# Nanobody Recognition of an SCP Domain-Containing Protein from Salipiger

Target, an SCP domain-containing protein from Salipiger: MAAGCAVSTSTPEVASQGKSQGNLRLAAAPAPSVSLNDFRTANGRQALKRSPRLQAAAEAHARDMARMGRMTHRGSNGSEVSDRVLQQGYRFGRVAENIAETGRGPDRVMDLWINSPSHRRNMLIKDVTHYGMARNGDYYALVVARRR

Starting nanobody, numbered sequentially along the chain: QVQLQESGGGLVQPGGSLRLSCAASGFTPGIPIMSWVRQAPGEGREWVSYIRLSTGTTYYADSVKGRFTIARDNVKNTLYLLMDSLKSDDTAVYYCARLFLLGADEDSQLFENVWGQGTQVTVSS

Folding the sequences together gives this model.
């Protein structure tokens, strides 16, 4: 009930078509060689703790994107990341989300985000303390947040 | 540096009405989505209603549709929740919040949410 409606009219969604071509098999995609916390500490930021609540939100959205076959912040029920973390009981003062669609695995995702100003900004927010990060198929979601 | 202050909560009988107010002061970093969220004892938080100021669009949780109305007074910088036909299930602490979208691309988003301290609504016979 509360899930549906906090933010519904963000920028228009444009699906990424950066998927790998051909017969590549990525079913057991490896962990990225540079973790979020490696990147943060190398840039003078505190490491984040994984939050079970943020993790659940990220997992649900990665699964939702895979079911929809689209990379989009807006969930199939109209939710935004702010709704999804509140539904998990995470009372945030700040929340950010990066998403990606690629068949090239988590190193490609980290490379794309690190080299994108808006995604890099989210990875390096000074006052966040928690994160969740999930993958389902070719869809990835990172959620970072600070409690209120 | 925006600060939010709720008022108007209290004890009311079933079927009664209340008006909650949320006054804002201080600097705001953009055009917010303004909302009411409630938390009943022992339960998680529930979005009750919001208004997107950029479009005037409003939303209500199914549990309150037809009974609650969100409204804003732009001159007073105050958000209201008009609650009619109150039920015992509406008993909760009600918080106002202002949600600012600070950045958005097709694949990155950043939100800031500022909360008030809450006001108690108790519906009992």
């Amino acid at each position: 009930m509360a899930a549906g409606c906090a933010v519904s009219t963000s920028t228009p969604e444009v699906a990424s078509q950066g998927k790998s071509q051909g017969n590549l098999r990525l079913a057991a995609a490896p962990a990225p060689s540079v973790s979020l916390n490696d990147f943060r500490t190398a840039n003078g930021r505190q490491a984040l703790k994984r939050s079970p609540r943020l993790q659940a939100a990220a997992e649900a959205h990665a699964r939702d994107m895979a079911r929809m076959g689209r990379m989009t912040h807006r969930g199939s029920n109209g939710s935004e990341v702010s709704d999804r973390v509140l539904q998990q009981g995470y009372r945030f003062g700040r929340v950010a989300e990066n998403i990606a669609e690629t068949g090239r695995g988590p190193d490609r995702v980290m490379d794309l985000w690190i080299n994108s100003p808006s995604h890099r900004r989210n990875m390096l927010i000074k006052d966040v303390t928690h994160y969740g990060m999930a993958r389902n198929g070719d869809y990835y979601a990172l959620v970072v947040a600070r409690r209120r | 540096q925006v600060q939010l202050q709720e008022s108007g909560g209290g004890l009311v009988q079933p079927g009664g009405s209340l008006r909650l107010s949320c006054a804002a002061s201080g600097f705001t970093p953009g055009i917010p989505i303004m909302s009411w969220v409630r938390q009943a004892p022992g339960e998680g938080r529930e979005w009750v209603s919001y208004i997107r100021l950029s479009t005037g669009t409003t939303y209500y949780a199914d549990s309150v549709k037809g009974r609650f109305t969100i409204a804003r007074d732009n001159v007073k910088n105050t958000l209201y929740l008009l609650m009619d036909s109150l039920k015992s299930d509406d008993t909760a602490v009600y918080y106002c919040a202002r949600l600012f979208l600070l950045g958005a691309d097709e694949d990155s988003q950043l939100f800031e949410n500022v909360w008030g301290q809450g006001t108690q609504v108790t519906v009992s016979s």

All structures and binding effects described here are predictions, not measurements.

## Mutant 1

The first replacement is L to V at position 110, shortening a hydrophobic side chain in the binder's CDR3 loop. The starting nanobody has no reliable placement on the target, so the leucine's partners are unknown. Against this parent sequence, predicted binding is worse. The mutant also lacks a settled position, and leucine stays.

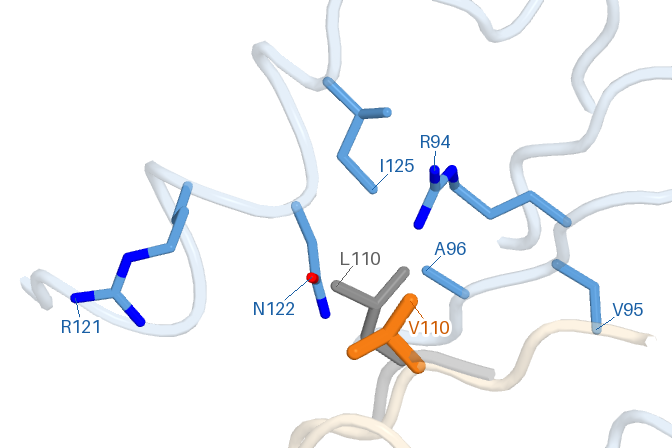
L to V at position 110, with the old side chain gray, the new one orange, and target residues including R94, A96 and I125 blue. Dashes in these pictures mark polar contacts in a single prediction; the description keeps to bonds found in a majority of the models.

## Mutant 2

CDR3 receives D to R at position 107 and S to H at position 108, both without known partners. The predicted outcome is a loss of binding. Placement remains uncertain, and the charge reversal cannot be separated from the added ring.

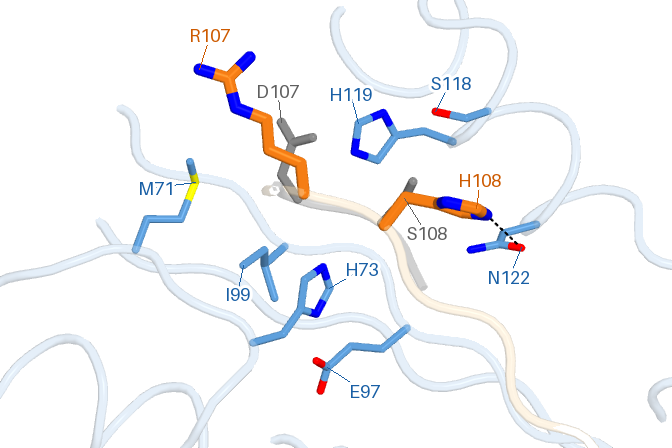
D to R at position 107 and S to H at position 108, with target M71, H73 and H119.

## Mutant 3

D to E at position 105 lengthens a CDR3 acid, while Q to T at position 109 shortens a polar side chain. The prediction: a worse binder. No dependable contacts emerge to explain why.

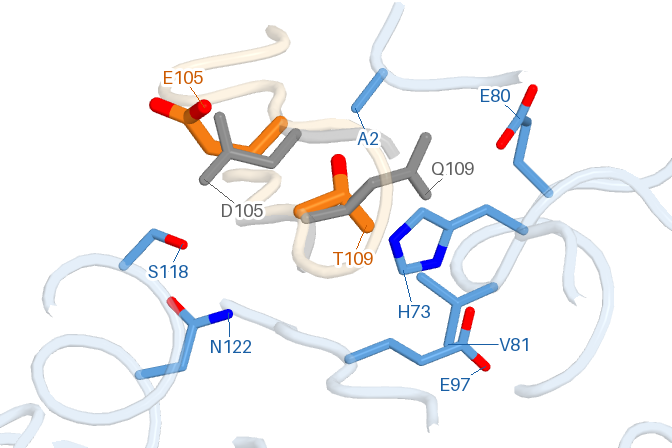
D to E at position 105 and Q to T at position 109, with target H73, E97 and S118.

## Mutant 4

S to Y at position 108 and F to W at position 111 enlarge two CDR3 residues. This mutant is modelled as a weaker binder than the parent sequence. The extra aromatic bulk leaves its placement unresolved.

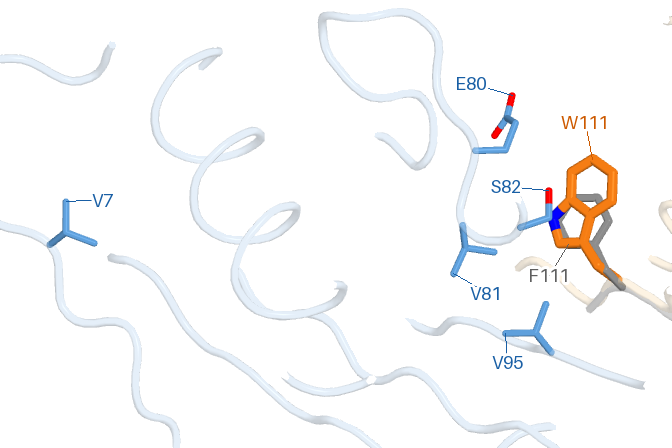
F to W at position 111, with target V81, S82 and V95.

## Mutant 5

Y to F at position 59 in CDR2 accompanies S to N at position 108 and E to Y at position 112 in CDR3. In the computed complex, the mutant binds less favorably than the parent sequence. The geometry is too uncertain to suggest a cause.

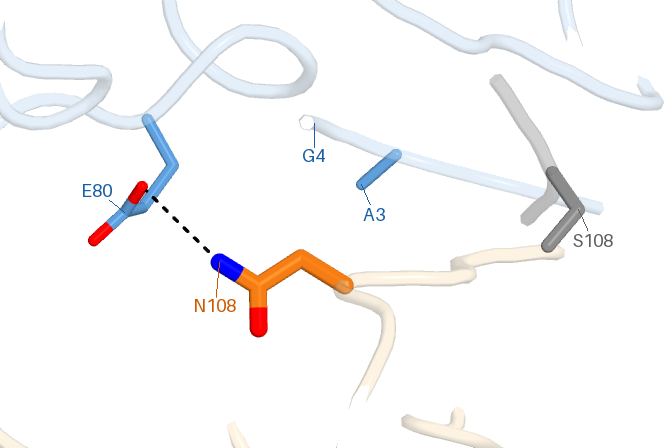
S to N at position 108, with the old binder laid onto the new pose and target A3, G4 and E80 drawn.

## Mutant 6

L to Y at position 99 and F to L at position 111 add one aromatic ring to CDR3 and remove another. With these replacements, predicted affinity falls. Neither the old nor the new residues have trustworthy contacts.

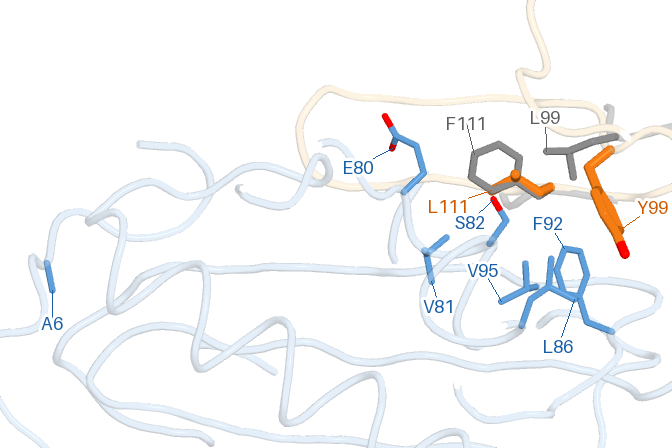
L to Y at position 99 and F to L at position 111, with target S82, F92 and V95.

## Mutant 7

E to A at position 112 trims a CDR3 acid to a methyl group. Relative to the parent sequence, computed binding is worse. Glutamate may contribute something that alanine cannot, but no partner can be assigned to either.

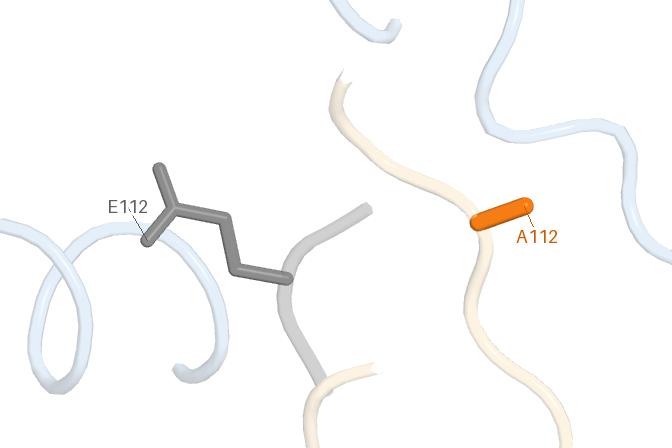
E to A at position 112, with the old binder laid onto the new pose and no target residue near enough to draw.

## Mutant 8

G to S at position 103 and F to Q at position 111 make CDR3 more polar. The expected outcome is a loss of binding. There is again no defined interface to interpret, and the starting nanobody remains the parent sequence.

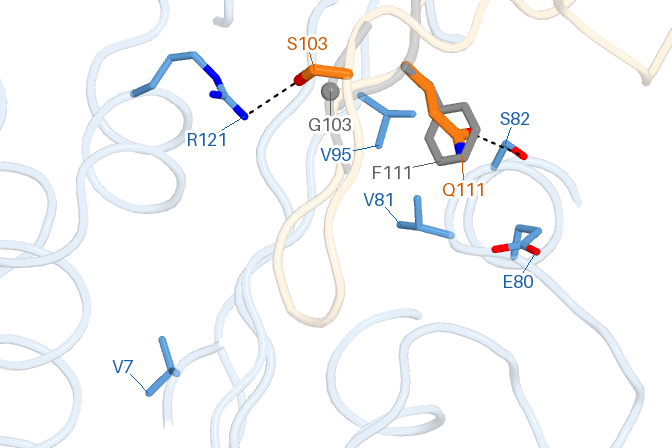
G to S at position 103 and F to Q at position 111, with target V81, V95 and R121.

## Mutant 9

Q to V at position 109 makes one CDR3 site hydrophobic, and F to Y at position 111 adds a hydroxyl to another. The prediction: a better binder, which becomes the parent sequence.

The nanobody now takes a definite position. Its V109 rests against target H73 and E97, with backbone hydrogen bonds to N122 and the main chain of E97. Binder Y111 lies against target V81, S82 and V95, pairing backbones with V95. CDR3 thus runs along a target strand. Valine's preference for extended conformations may encourage this pairing, although neither replacement can be credited alone.

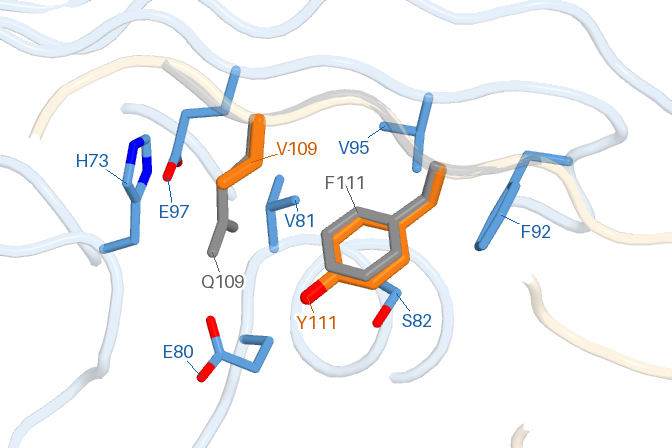
Q to V at position 109 and F to Y at position 111, with target H73, V81, V95 and E97.

## Mutant 10

The replacement is D to T at position 107. The aspartate touches target M71, I99 and H119, pairs backbones with I99, and hydrogen-bonds to H119 through both main chain and side chain. The mutant is predicted to be a stronger binder than the parent sequence and is carried forward.

Threonine makes the same contacts, so these do not explain the gain. An uncharged, β-branched residue may sit more comfortably beside the target's hydrophobic M71 and I99 while still offering a hydrogen bond.

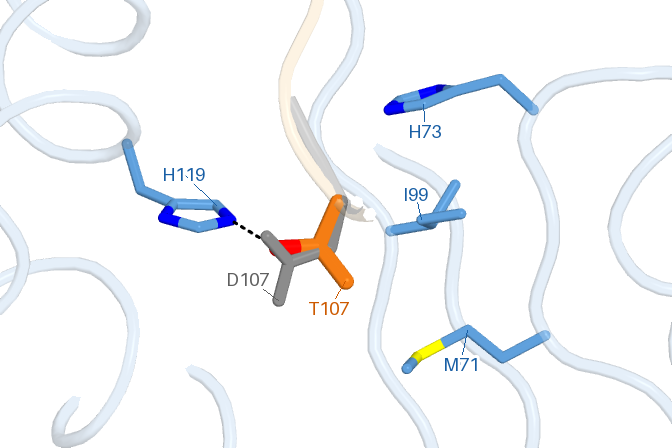
D to T at position 107, with target M71, I99 and H119.

## Mutant 11

P to V at position 32 in CDR1 joins V to I at position 109. The proline has no persistent target contact, while binder V109 touches target H73 and E97. In the modelled complex, the mutant binds more favorably than the parent sequence, and both replacements are kept.

Binder V32 likewise finds no steady partner, and I109 preserves its predecessor's packing and backbone bonds. In the framework, Y95 loses target R91, and W115 loses target L86 and R91. The contacts offer no clear reason for the improvement.

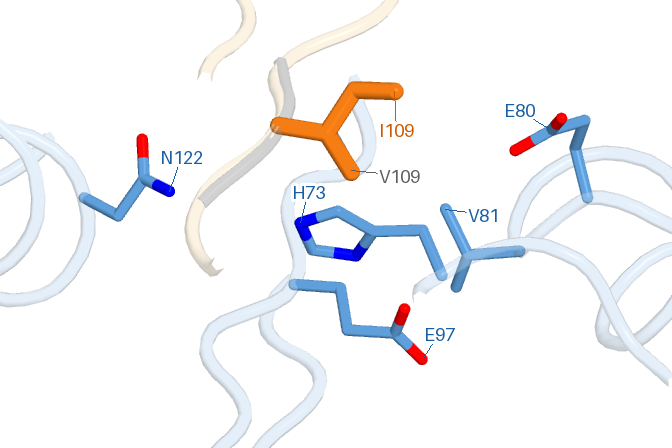
V to I at position 109, with target H73, E97 and N122.

## Mutant 12

T to D at position 107 is paired with S to T at position 108. Binder T107 touches target M71, I99 and H119, while the serine lies against S118 and H119 and hydrogen-bonds to S118. With these replacements, computed affinity falls, and neither is kept.

The packing survives, but position 108 loses its bond to target S118. Backbone bonds from binder position 107 to target H119 and from binder I109 to target N122 also disappear. The thinner network may contribute to the loss.

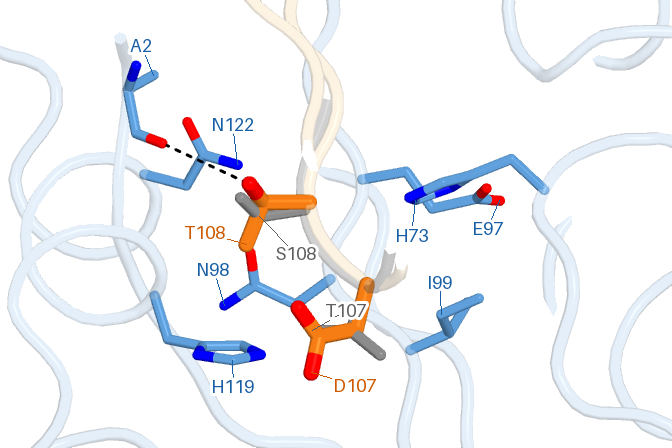
T to D at position 107 and S to T at position 108, with target I99, H119 and N122.

## Mutant 13

This mutant combines S to T at position 108, I to Y at position 109 and Y to F at position 111. On the target, the serine touches S118 and H119, the isoleucine H73 and E97, and the tyrosine E80, V81, S82 and V95. Against the parent sequence, predicted binding is far worse, and the set is discarded.

The nanobody can no longer be placed reliably. A bulky ring at position 109 might disturb strand pairing, but the other replacements could share responsibility.

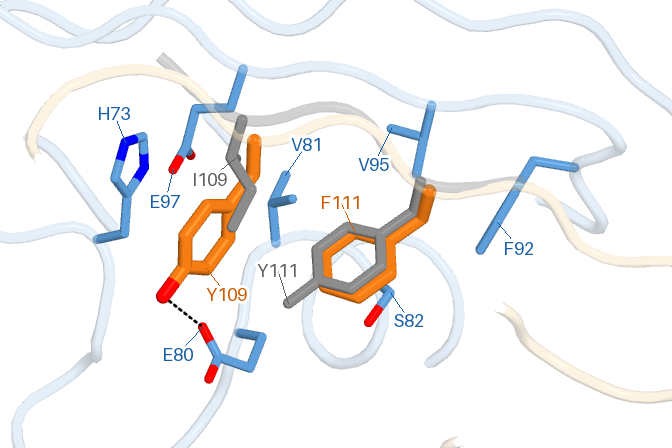
I to Y at position 109 and Y to F at position 111, with target H73, V81, V95 and E97.

## Mutant 14

T to D at position 107 now appears alone, replacing the threonine beside target M71, I99 and H119. The predicted outcome is a loss of binding, so threonine stays.

Aspartate retains all of the threonine's contacts. As in mutant 10, the difference may lie in the cost of partly burying a charge beside nonpolar groups. That cost could also contribute to the loss in mutant 12.

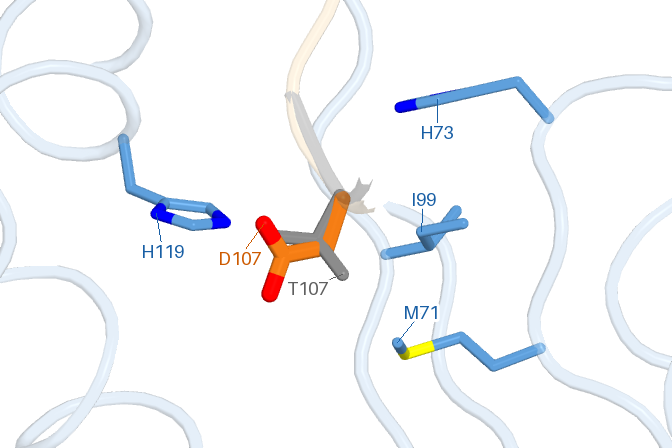
T to D at position 107, with target M71, I99 and H119.

## Mutant 15

E to P at position 106 accompanies Y to F at position 111. The glutamate only grazes target H73 and I99, while the tyrosine covers E80, V81, S82 and V95. The prediction: a far worse binder, leaving the parent sequence unchanged.

Binder P106 touches target A6 and forms a backbone bond to H73, and binder F111 keeps the tyrosine's contacts. Nothing here accounts for so large a loss. Proline's rigidity, the missing hydroxyl or both may matter.

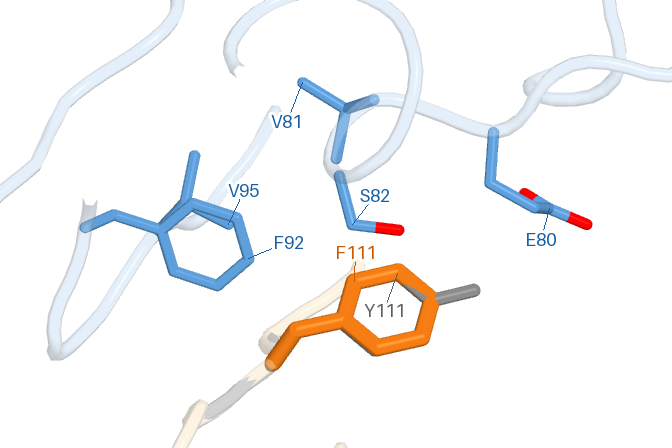
Y to F at position 111, with target E80, V81, S82 and V95.

## Mutant 16

L to D at position 99 changes a residue near the start of CDR3 that rests against target F92. This mutant is modelled as a far weaker binder than the parent sequence and is dropped.

The complex loses its defined arrangement. The likely reason is that a carboxylate, which is costly to strip of water, cannot replace leucine's hydrophobic contact with an aromatic ring.

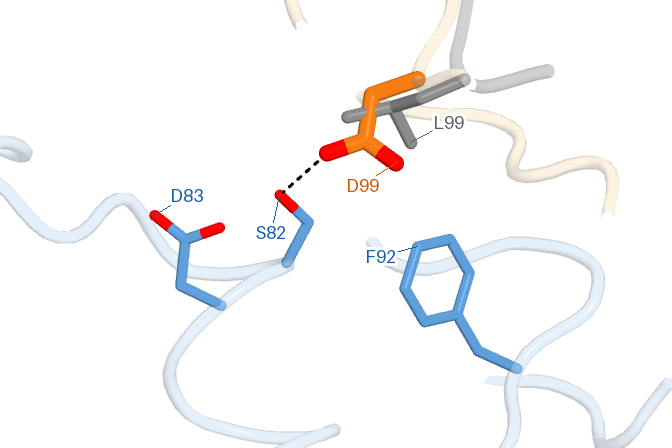
L to D at position 99, with target S82, D83 and F92.

## Mutant 17

The replacements are S to T at position 108, L to E at position 110 and N to M at position 113. The serine bonds to target S118, the leucine touches R94 and A96, and the asparagine lies against F92. In the computed complex, the mutant binds more favorably than the parent sequence, and all three are kept.

Binder E110 retains the leucine's partners, reaches target I125 and forms a salt bridge with R94, while binder E112 loses its own bridge to that arginine. Binder L102 also gains contact with R94. The new methionine preserves packing against target F92 and backbone pairing with G93. Position 108 gives up its bond to target S118, and binder I109 loses its packing against target E97 and its bond to N122. Better engagement of R94 plausibly outweighs these losses, though no replacement is tested alone.

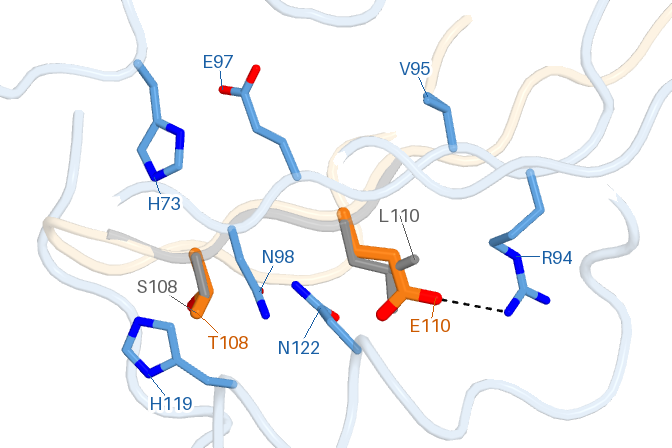
S to T at position 108 and L to E at position 110, with target H73, R94 and H119.

## Mutant 18

D to Y at position 105 replaces a CDR3 aspartate that hydrogen-bonds to target S118 and, through its backbone, to H73. With this replacement, predicted affinity falls sharply, and aspartate stays.

Tyrosine leans against target S118 but makes neither bond, and binder T107 loses its packing against target H119. The small polar residue probably holds this part of the loop in a way the large ring cannot.

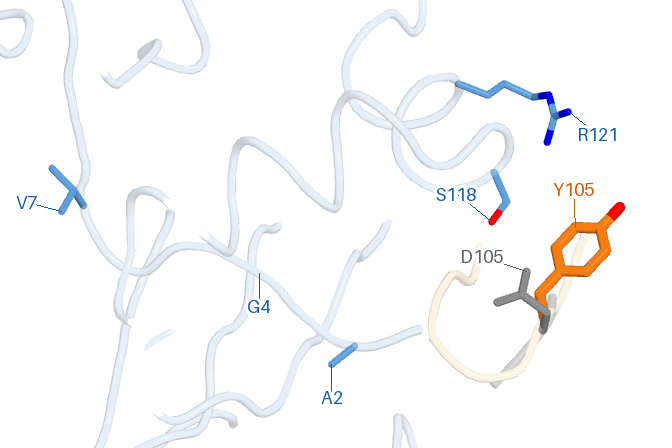
D to Y at position 105, with target S118 and R121.

## What the target wants from a binder

The best design is mutant 17, predicted to bind far better than the starting nanobody, with moderate confidence in its interface. It carries V32, T107, T108, I109, E110, Y111 and M113.

Final sequence: QVQLQESGGGLVQPGGSLRLSCAASGFTPGIVIMSWVRQAPGEGREWVSYIRLSTGTTYYADSVKGRFTIARDNVKNTLYLLMDSLKSDDTAVYYCARLFLLGADETTIEYEMVWGQGTQVTVSS

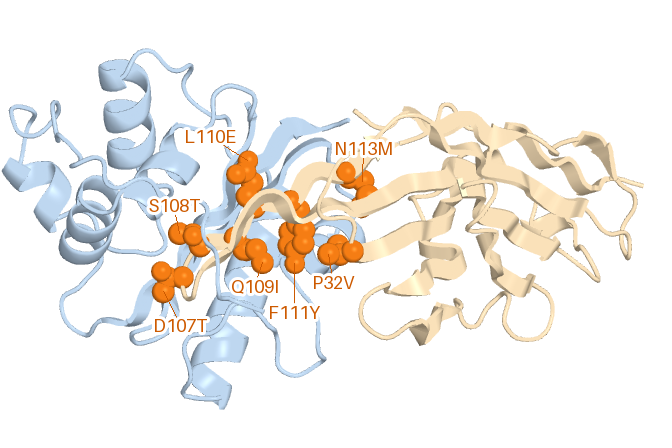
The final complex, with the target pale blue, the binder pale orange and side chains that differ from the start as orange spheres.

The predictions favor an extended CDR3 whose positions 107, 109, 111 and 113 pair backbones with target I99, E97, V95 and G93, respectively. Threonine is preferred to aspartate at 107. The favored designs combine valine or isoleucine at 109, against target H73, with tyrosine at 111, against V81, S82 and V95. Glutamate at 110 complements target R94, although its predicted benefit appears only together with binder T108 and M113.

On either side of this segment, the models favor hydrophobic leucine at 99 against target F92 and hydrogen-bonding aspartate at 105 beside target S118. Framework W47 and W115 add packing against target L86, though neither is varied.

The predictions argue against aspartate at 99 or 107 and tyrosine at 105. Proline at 106, tyrosine at 109 and a return to phenylalanine at 111 also warrant caution, but the evidence against them comes only from combined replacements.